# Nanobody design against a GIY-YIG domain protein

The nanobody covers a largely helical surface of a GIY-YIG domain-containing protein from Pseudomonadota. Two helical stretches present tryptophans and other nonpolar side chains among polar ones, bordered by an acidic N-terminal loop and the chain's C-terminal end.

Target sequence: MANEDRIIAVYMMANRKQGALYTGVTSHLVQRVWQHREGIFGGFTQKYGCKTLVWYELHDEISTAIAREKSLKSYRRKNKINLITERNPDWKDLWFEITG

Starting nanobody: QVQLQESGGGLVQAGGSLRLSCAASGNRRDLRLIGWYRQAPGKEREFVAAIYGSSNAWYADSVKGRFTISRDNAKNTVYLQMNSLKPEDTAVYYCASRGTEYWGQGTQVTVSS

Here is the predicted structure of the unmutated complex.
């Protein structure tokens, strides 16, 4: 079942440059990031206003994405910041990249 | 550039149905995410429904089960089928692309009791 609207990814949301970070995994990246942006996903991101997609990593299968998410959740904050800054040094909102 | 034109609004009795259309033109990448929003007089614009790609659709809780968003890729048109309409659905309905980057001009929907 080829479905171009499935985007399997591990991702990180932030509330500001080098601010609060949320790590998640999803098989529908656009919808999930939209939920975070609207503040309706709940939990950490709703509480701390983490509405900016600052990092993501595409995967072919949800199982590899879940394993990667678990690994990333064990990272020290410094290492998560390094991942983000390496690809996205200005911490720009990647929303326009994933919706394009 | 992106151009979005809504149509299909009108006056309908409570319990009735309408189908709104959003005719879209522009760069294909700007049109992959299309959503519907609505604004009643004196209220903030609120989310109704969105579709990404061909089949990834999601809805505001207030319209789930009553409204269906769909896409005709051959015509670059997104539809909002609105069933079981209630007076509180009365609003100007807008389509938007890439979230809230590009907007149409709106179409009025009025649901009488």
């Amino acid at each position: 079942m080829a479905n171009e609207d499935r985007i399997i990814a591990v991702y990180m949301m932030a509330n500001r440059k080098q601010g609060a970070l949320y790590t998640g995994v999803t098989s529908h990246l656009v919808q999930r990031v939209w939920q975070h942006r609207e503040g309706i996903f709940g939990g950490f991101t709703q509480k701390y206003g983490c509405k900016t997609l600052v990092w993501y990593e595409l995967h072919d299968e949800i199982s590899t994405a879940i394993a990667r998410e678990k690994s990333l959740k064990s990272y020290r904050r410094k290492n998560k910041i390094n991942l983000i800054t390496e690809r996205n040094p200005d911490w720009k909102d990647l929303w326009f990249e994933i919706t394009g | 550039q992106v151009q979005l034109q809504e149509s299909g609004g009108g006056l309908v009795q409570a319990g009735g149905s309408l189908r709104l259309s959003c005719a879209a033109s522009g760069n294909r990448r700007d049109l992959r995410l299309i959503g519907w929003y609505r604004q009643a007089p004196g209220k903030e614009r609120e989310f109704v429904a969105a579709i990404y790609g061909s089949s990834n659709a999601w809805y505001a809780d207030s319209v789930k089960g009553r409204f269906t968003i769909s896409r005709d890729n051959a015509k670059n048109t997104v539809y909002l089928q609105m069933n079981s309409l209630k007076p509180e659905d009365t609003a100007v309905y807008y389509c938007a692309s890439r979230g809230t980057e590009y907007w149409g001009q709106g179409t009025q929907v009025t649901v009488s009791s």

All structures and outcomes here are computational predictions about the interface, not measurements. Numbering runs sequentially along each chain, without an antibody scheme. Mutations are always in the binder and are made on the current lead, initially the starting nanobody.

## Design 1

Adding Leu33 to Val and Ser54 to Thr should make predicted binding much weaker. In the lead, Leu33 in CDR1 rests against target Trp95, while Ser54 in CDR2 only grazes target Glu4 and Asp5. The variant cannot be placed reliably on the target. The shorter valine may lose a useful hydrophobic contact, though neither mutation is tested alone.

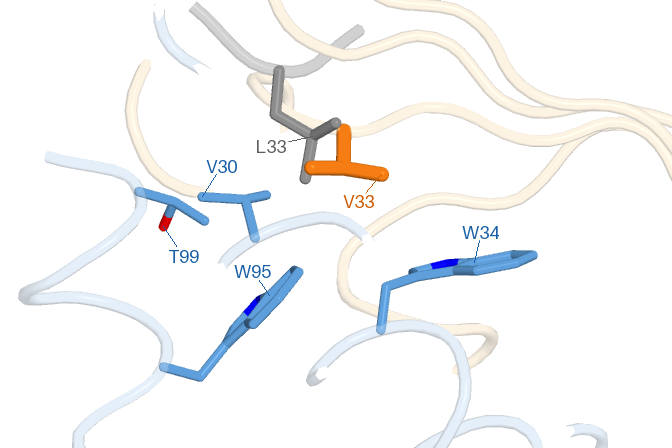
Leu33 to Val near target Val30, Trp34, Trp95 and Thr99, with the old side chain gray, the new one orange and target residues blue. These views use one predicted model apiece and draw its polar contacts as dashes; the description keeps to bonds found in a majority of the models.

## Design 2

As far as modelled binding goes, Gly53 to Leu with Ser55 to Arg is highly detrimental. The lead's Gly53 lies beside target Asp5, to which its Ser55 hydrogen bonds through both backbone and side chain. No dependable binding geometry emerges for the variant. Two bulky residues may crowd this CDR2 turn, even though arginine complements the nearby negative charge.

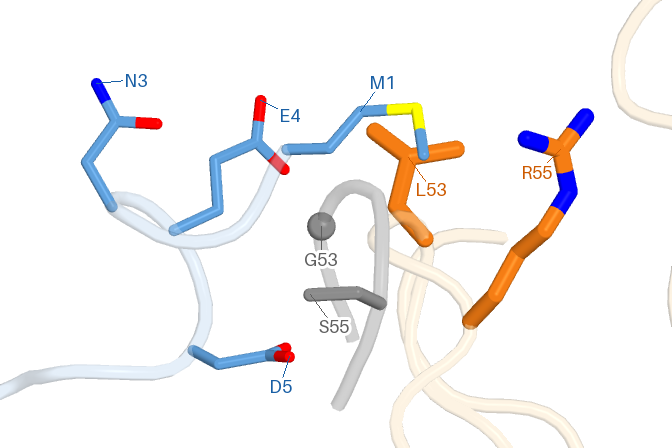
Gly53 to Leu and Ser55 to Arg beside target Met1, Asn3, Glu4 and Asp5.

## Design 3

The variant with Arg29 to Gly and Gly53 to Leu is predicted to bind worse. In CDR1, Arg29 lies against target Gly100, which glycine hardly reaches. The new Leu53 presses against target Asp5, but binder Ser55 loses its backbone hydrogen bond to that residue. Either loss could be responsible.

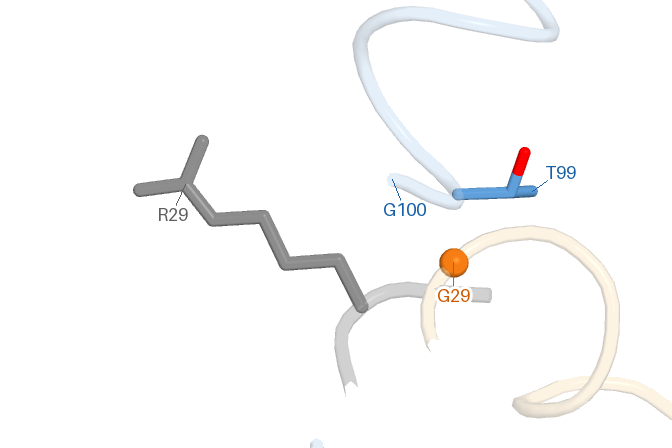
Arg29 to Gly beside target Thr99 and Gly100.

## Design 4

Introducing Arg29 to Ser, Asn56 to Arg and Arg98 to Val is expected to weaken binding greatly. The lead's Arg29 contacts target Gly100, and its Asn56 contacts target Asp5. Its Arg98, in CDR3, hydrogen bonds with target Trp95, Phe96 and Thr99. With all three loops altered and no trustworthy model of the complex, the cause remains open.

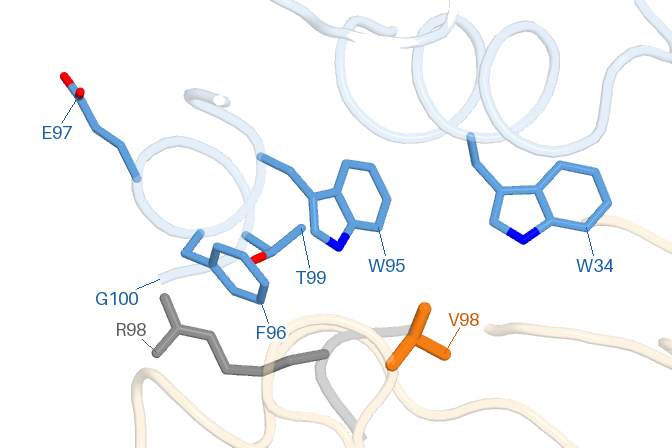
Arg98 to Val, laid onto the lead's pose, near target Trp34, Trp95, Phe96 and Thr99.

## Design 5

For predicted binding, Ser54 to Glu with Asn56 to Tyr is beneficial. Where Asn56 in CDR2 touches only target Asp5, the larger tyrosine also reaches target His28 and Gln31, hydrogen bonding to the latter. Binder Glu54 replaces a glancing contact with a backbone hydrogen bond to target Asp5, although it sits near the like charge of target Glu4.

Elsewhere, binder Tyr37 gains a hydrogen bond to target Trp34 and binder Glu101 a salt bridge to target Arg37, while binder Ser55 loses its side-chain bond to target Asp5. The tyrosine's reach plausibly helps, but its effect is not isolated. Both mutations enter the current lead.

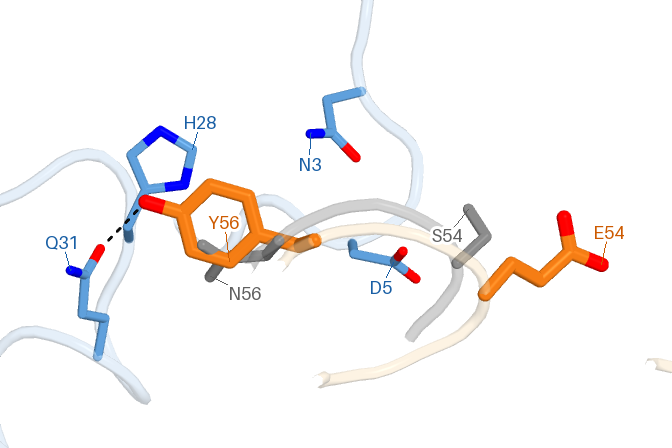
Asn56 to Tyr and Ser54 to Glu with target Asn3, Asp5, His28 and Gln31.

## Design 6

The variant with Arg29 to Ser, Glu101 to Gln and Tyr102 to Ser is predicted to bind about equally well. CDR3 gives up the Glu101 salt bridge to target Arg37, the packing of Glu101 and Tyr102 against target Phe96, and the Arg98 hydrogen bond to target Thr99. Possibly in compensation, binder Ser29 settles against target Gly100 and binder Glu54 no longer lies close to target Glu4. The lead is unchanged.

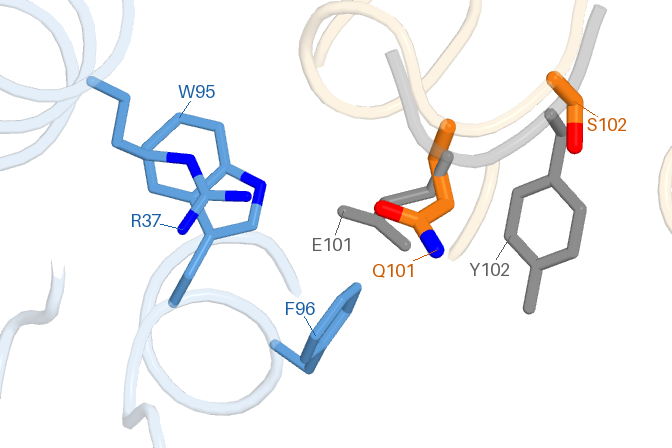
Glu101 to Gln and Tyr102 to Ser near target Arg37, Trp95 and Phe96.

## Design 7

Adding Tyr52 to Phe, Ser55 to Ala and Arg98 to Gln should leave computed binding about the same. In CDR2, Phe52 keeps the tyrosine's contacts with target Asp5, Ile7 and Val30, whereas Ala55 loses the backbone bond to target Asp5. Binder Gln98 retains the hydrogen bonds to target Trp95 and Thr99, but not the one to Phe96. Small gains and losses may cancel, and the design is not kept.

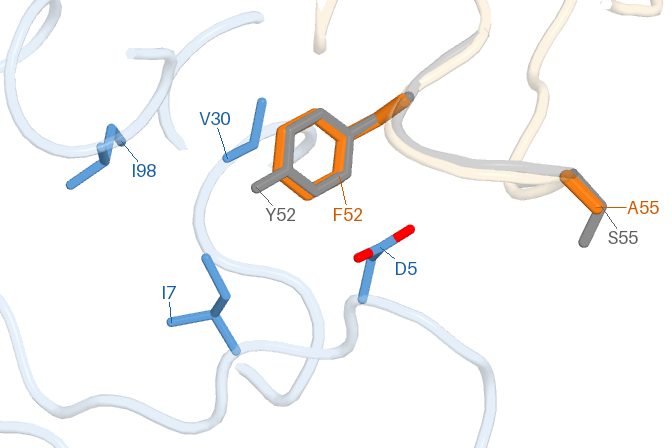
Tyr52 to Phe and Ser55 to Ala with target Asp5, Ile7, Val30 and Ile98.

## Design 8

In terms of modelled binding, Tyr56 to Ser with Gly99 to Phe is detrimental. Binder Ser56 touches only target Asp5, abandoning His28 and Gln31. In CDR3, Phe99 reaches target Trp34 where glycine merely brushes Trp95, but the salt bridge to target Arg37 disappears. The result fits a useful role for binder Tyr56, though bulk at position 99 may also hurt.

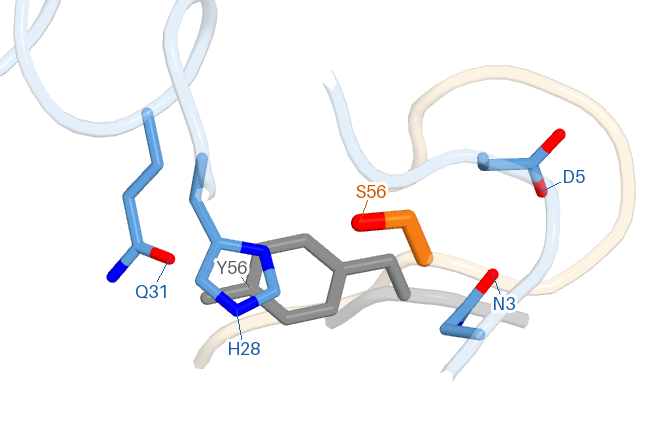
Tyr56 to Ser near target Asn3, Asp5, His28 and Gln31.

## Design 9

The variant with Arg32 to Gly and Tyr52 to Ser is expected to bind far worse. The lead's Arg32, in CDR1, hydrogen bonds to the backbone of target Gly100, and its Tyr52 covers target Asp5, Ile7 and Val30. The variant finds no convincing placement, perhaps because such small residues leave that region unfilled.

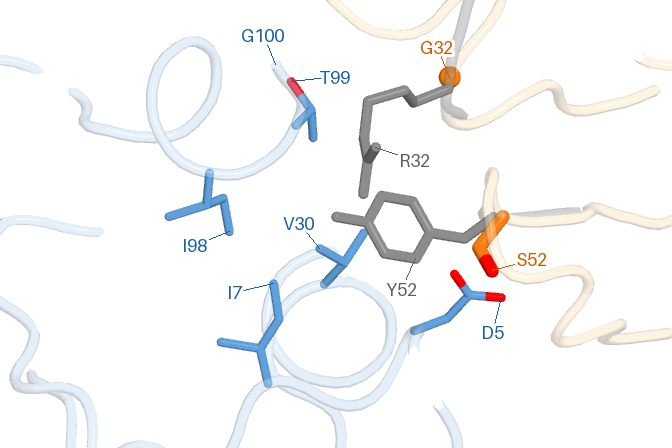
Tyr52 to Ser and Arg32 to Gly, laid onto the lead's pose, near target Asp5, Ile7, Val30 and Gly100.

## Design 10

Changing Arg98 to Leu should make predicted binding tighter. Leucine preserves the backbone hydrogen bond to target Trp95 but drops the arginine's packing and hydrogen bonds with target Phe96 and Thr99. The contacts do not explain the gain. One possibility is that confining a flexible, charged side chain here costs more than its bonds repay. Leu98 joins the current lead.

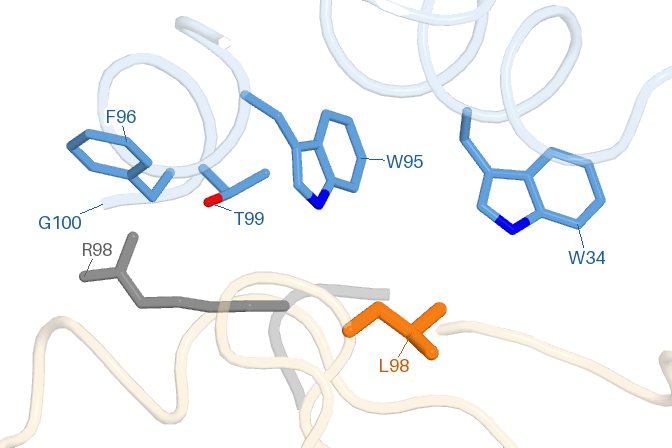
Arg98 to Leu among target Trp34, Trp95, Phe96, Thr99 and Gly100.

## Design 11

As far as computed binding goes, Thr100 to Pro is neutral. This CDR3 threonine has no stable contact with the target, and proline only skims target Phe96. Binder Glu101 loses its salt bridge to target Arg37, which suggests that the bridge contributes little. The lead stays as it is.

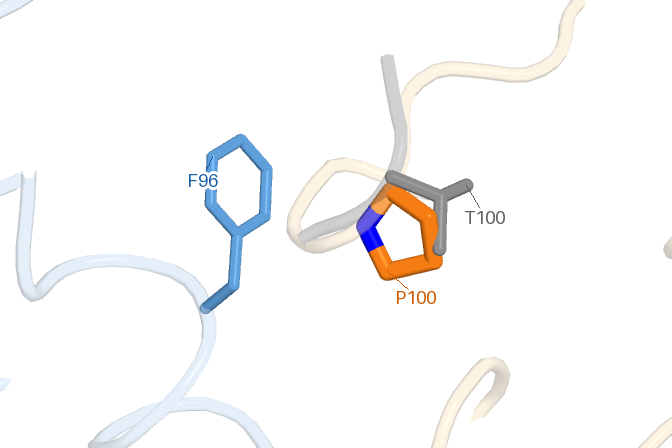
Thr100 to Pro beside target Phe96.

## Design 12

The variant with Gly99 to Asp and Glu101 to Leu is predicted to bind much worse. The lead's Gly99 lightly touches target Trp95, Phe96 and Thr99, and its Glu101 pairs with target Arg37. The variant yields no reliable complex. Since other designs lose that salt bridge harmlessly, a carboxylate beside the aromatic patch is a plausible, though unproven, cause.

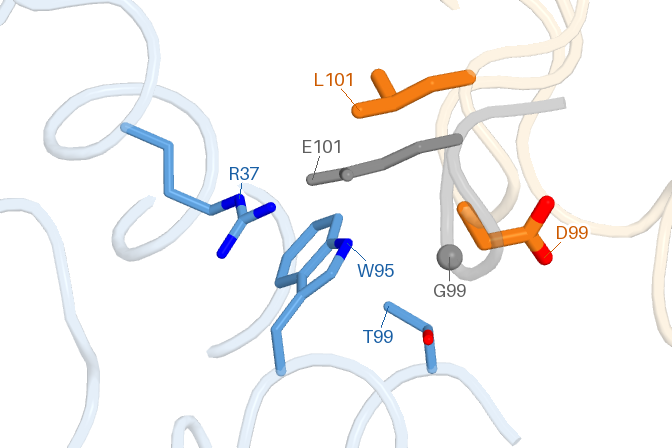
Gly99 to Asp and Glu101 to Leu near target Arg37, Trp95 and Thr99.

## Design 13

Adding Arg29 to Ser, Ser55 to Leu and Gly99 to Lys should weaken modelled binding. Binder Ser29 maintains the contact with target Gly100, Leu55 gains a backbone bond to target Asp5, and Lys99 meets target Phe96 and Thr99 more fully than glycine does. However, binder Tyr37 loses a hydrogen bond to target Glu38, and the salt bridge to target Arg37 breaks. A side chain at position 99 may disturb the surrounding fit.

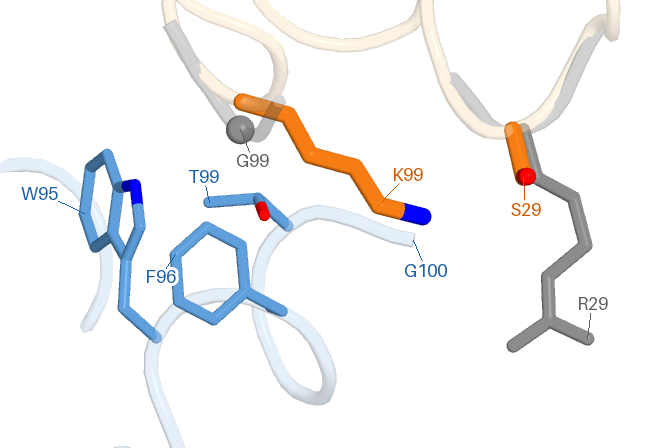
Gly99 to Lys and Arg29 to Ser with target Trp95, Phe96, Thr99 and Gly100.

## Design 14

For predicted binding, Arg29 to Ser with Thr100 to Pro is neutral. Serine contacts target Gly100 as arginine does, and proline again adds only a light touch on target Phe96. Binder Gly99 gains a backbone hydrogen bond to target Trp95, while the salt bridge to target Arg37 is lost. The lead is retained.

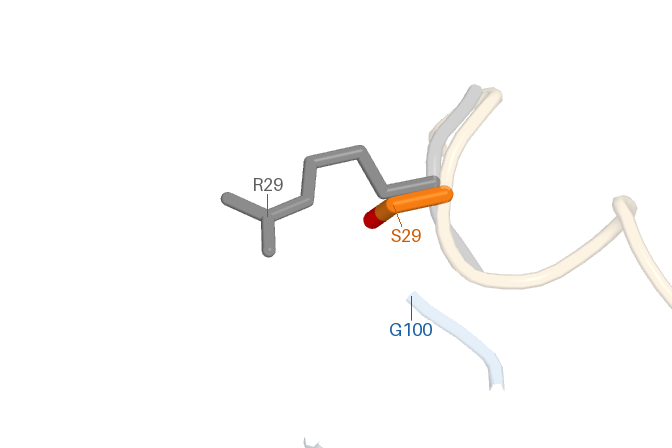
Arg29 to Ser beside target Gly100.

## Design 15

The variant with Arg29 to Lys and Leu98 to Lys is expected to bind far worse. Binder Lys29 still meets target Gly100, but Lys98 loses the backbone bond to target Trp95 and only grazes nearby residues. Binder Arg32 and Tyr37 also lose their hydrogen bonds, although CDR2 gains backbone bonds to target Asp5. Disrupted anchoring at position 98 seems likely. Charge alone cannot explain it, since arginine there keeps the bond.

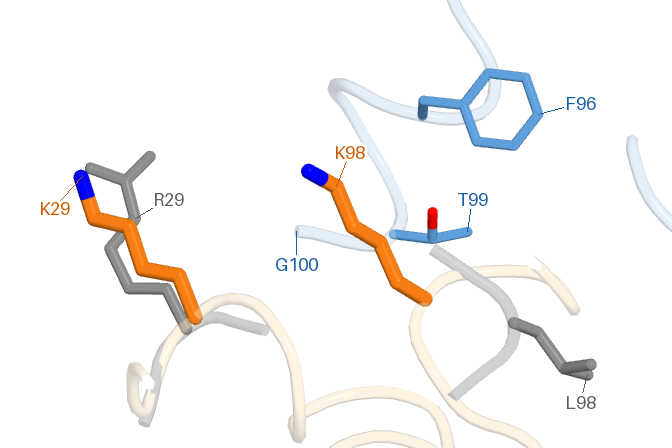
Leu98 to Lys and Arg29 to Lys near target Phe96, Thr99 and Gly100, with the lead laid onto the variant's pose.

## Design 16

Adding Arg29 to Ser, Tyr52 to Phe and Thr100 to Pro should make predicted binding tighter. Binder Ser29 and Pro100 behave as in design 14, and Phe52 keeps the tyrosine's contacts with target Asp5, Val30 and Thr99. Backbone hydrogen bonds form from binder Glu54 and Ser55 to target Asp5, and from binder Gly99 to target Trp95. The links to target Arg37 and Glu38 are lost.

Only Phe52 separates this sequence from design 14, so it accounts for the gain in this setting, although design 7 includes it without net benefit. Removing the hydroxyl may let CDR2 settle better against a partly nonpolar patch. All three mutations are kept.

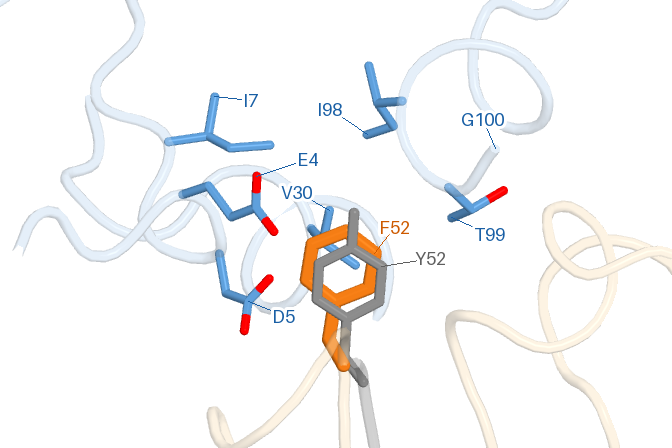
Tyr52 to Phe among target Asp5, Ile7, Val30, Ile98 and Thr99.

## The resulting nanobody

Design 16 is the best overall and is predicted to bind far better than the start. It carries Arg29 to Ser, Tyr52 to Phe, Ser54 to Glu, Asn56 to Tyr, Arg98 to Leu and Thr100 to Pro.

Final sequence: QVQLQESGGGLVQAGGSLRLSCAASGNRSDLRLIGWYRQAPGKEREFVAAIFGESYAWYADSVKGRFTISRDNAKNTVYLQMNSLKPEDTAVYYCASLGPEYWGQGTQVTVSS

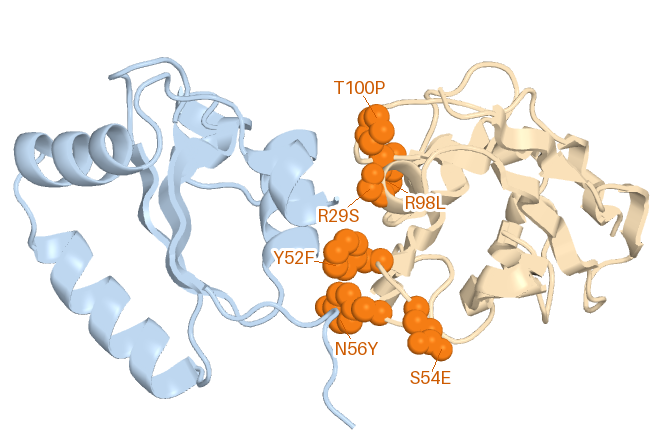
The final complex, with the target pale blue, the binder pale orange and side chains that differ from the start as orange spheres.

## What this target wants from a binder

The predictions favor an aromatic and hydrophobic face over the target helices. Binder Phe52 and Leu33 cover target Val30, with Leu33 also meeting target Trp95. Binder Tyr56 reaches target His28 and Gln31, while binder Tyr37, Phe47 and Trp58, none of them mutated here, gather around target Trp34.

They also favor backbone hydrogen bonds on either side: binder positions 54 and 55 to target Asp5, and 98 and 99 to target Trp95. Leucine fares best at binder position 98 and glycine at 99. Binder Arg32 adds a salt bridge to target Asp5 and a hydrogen bond to target Gly100. Position 29 accepts serine or arginine, and the salt bridge to target Arg37 appears dispensable.

The models argue against replacing binder Gly53 or Gly99, placing lysine or valine at 98, and shrinking Arg32, Leu33 or the rings at 52 and 56. Each of these cautions comes from combined mutations, so the individual effects are inferred. Extra contacts do not by themselves improve predicted binding, and how the loops sit seems to matter more.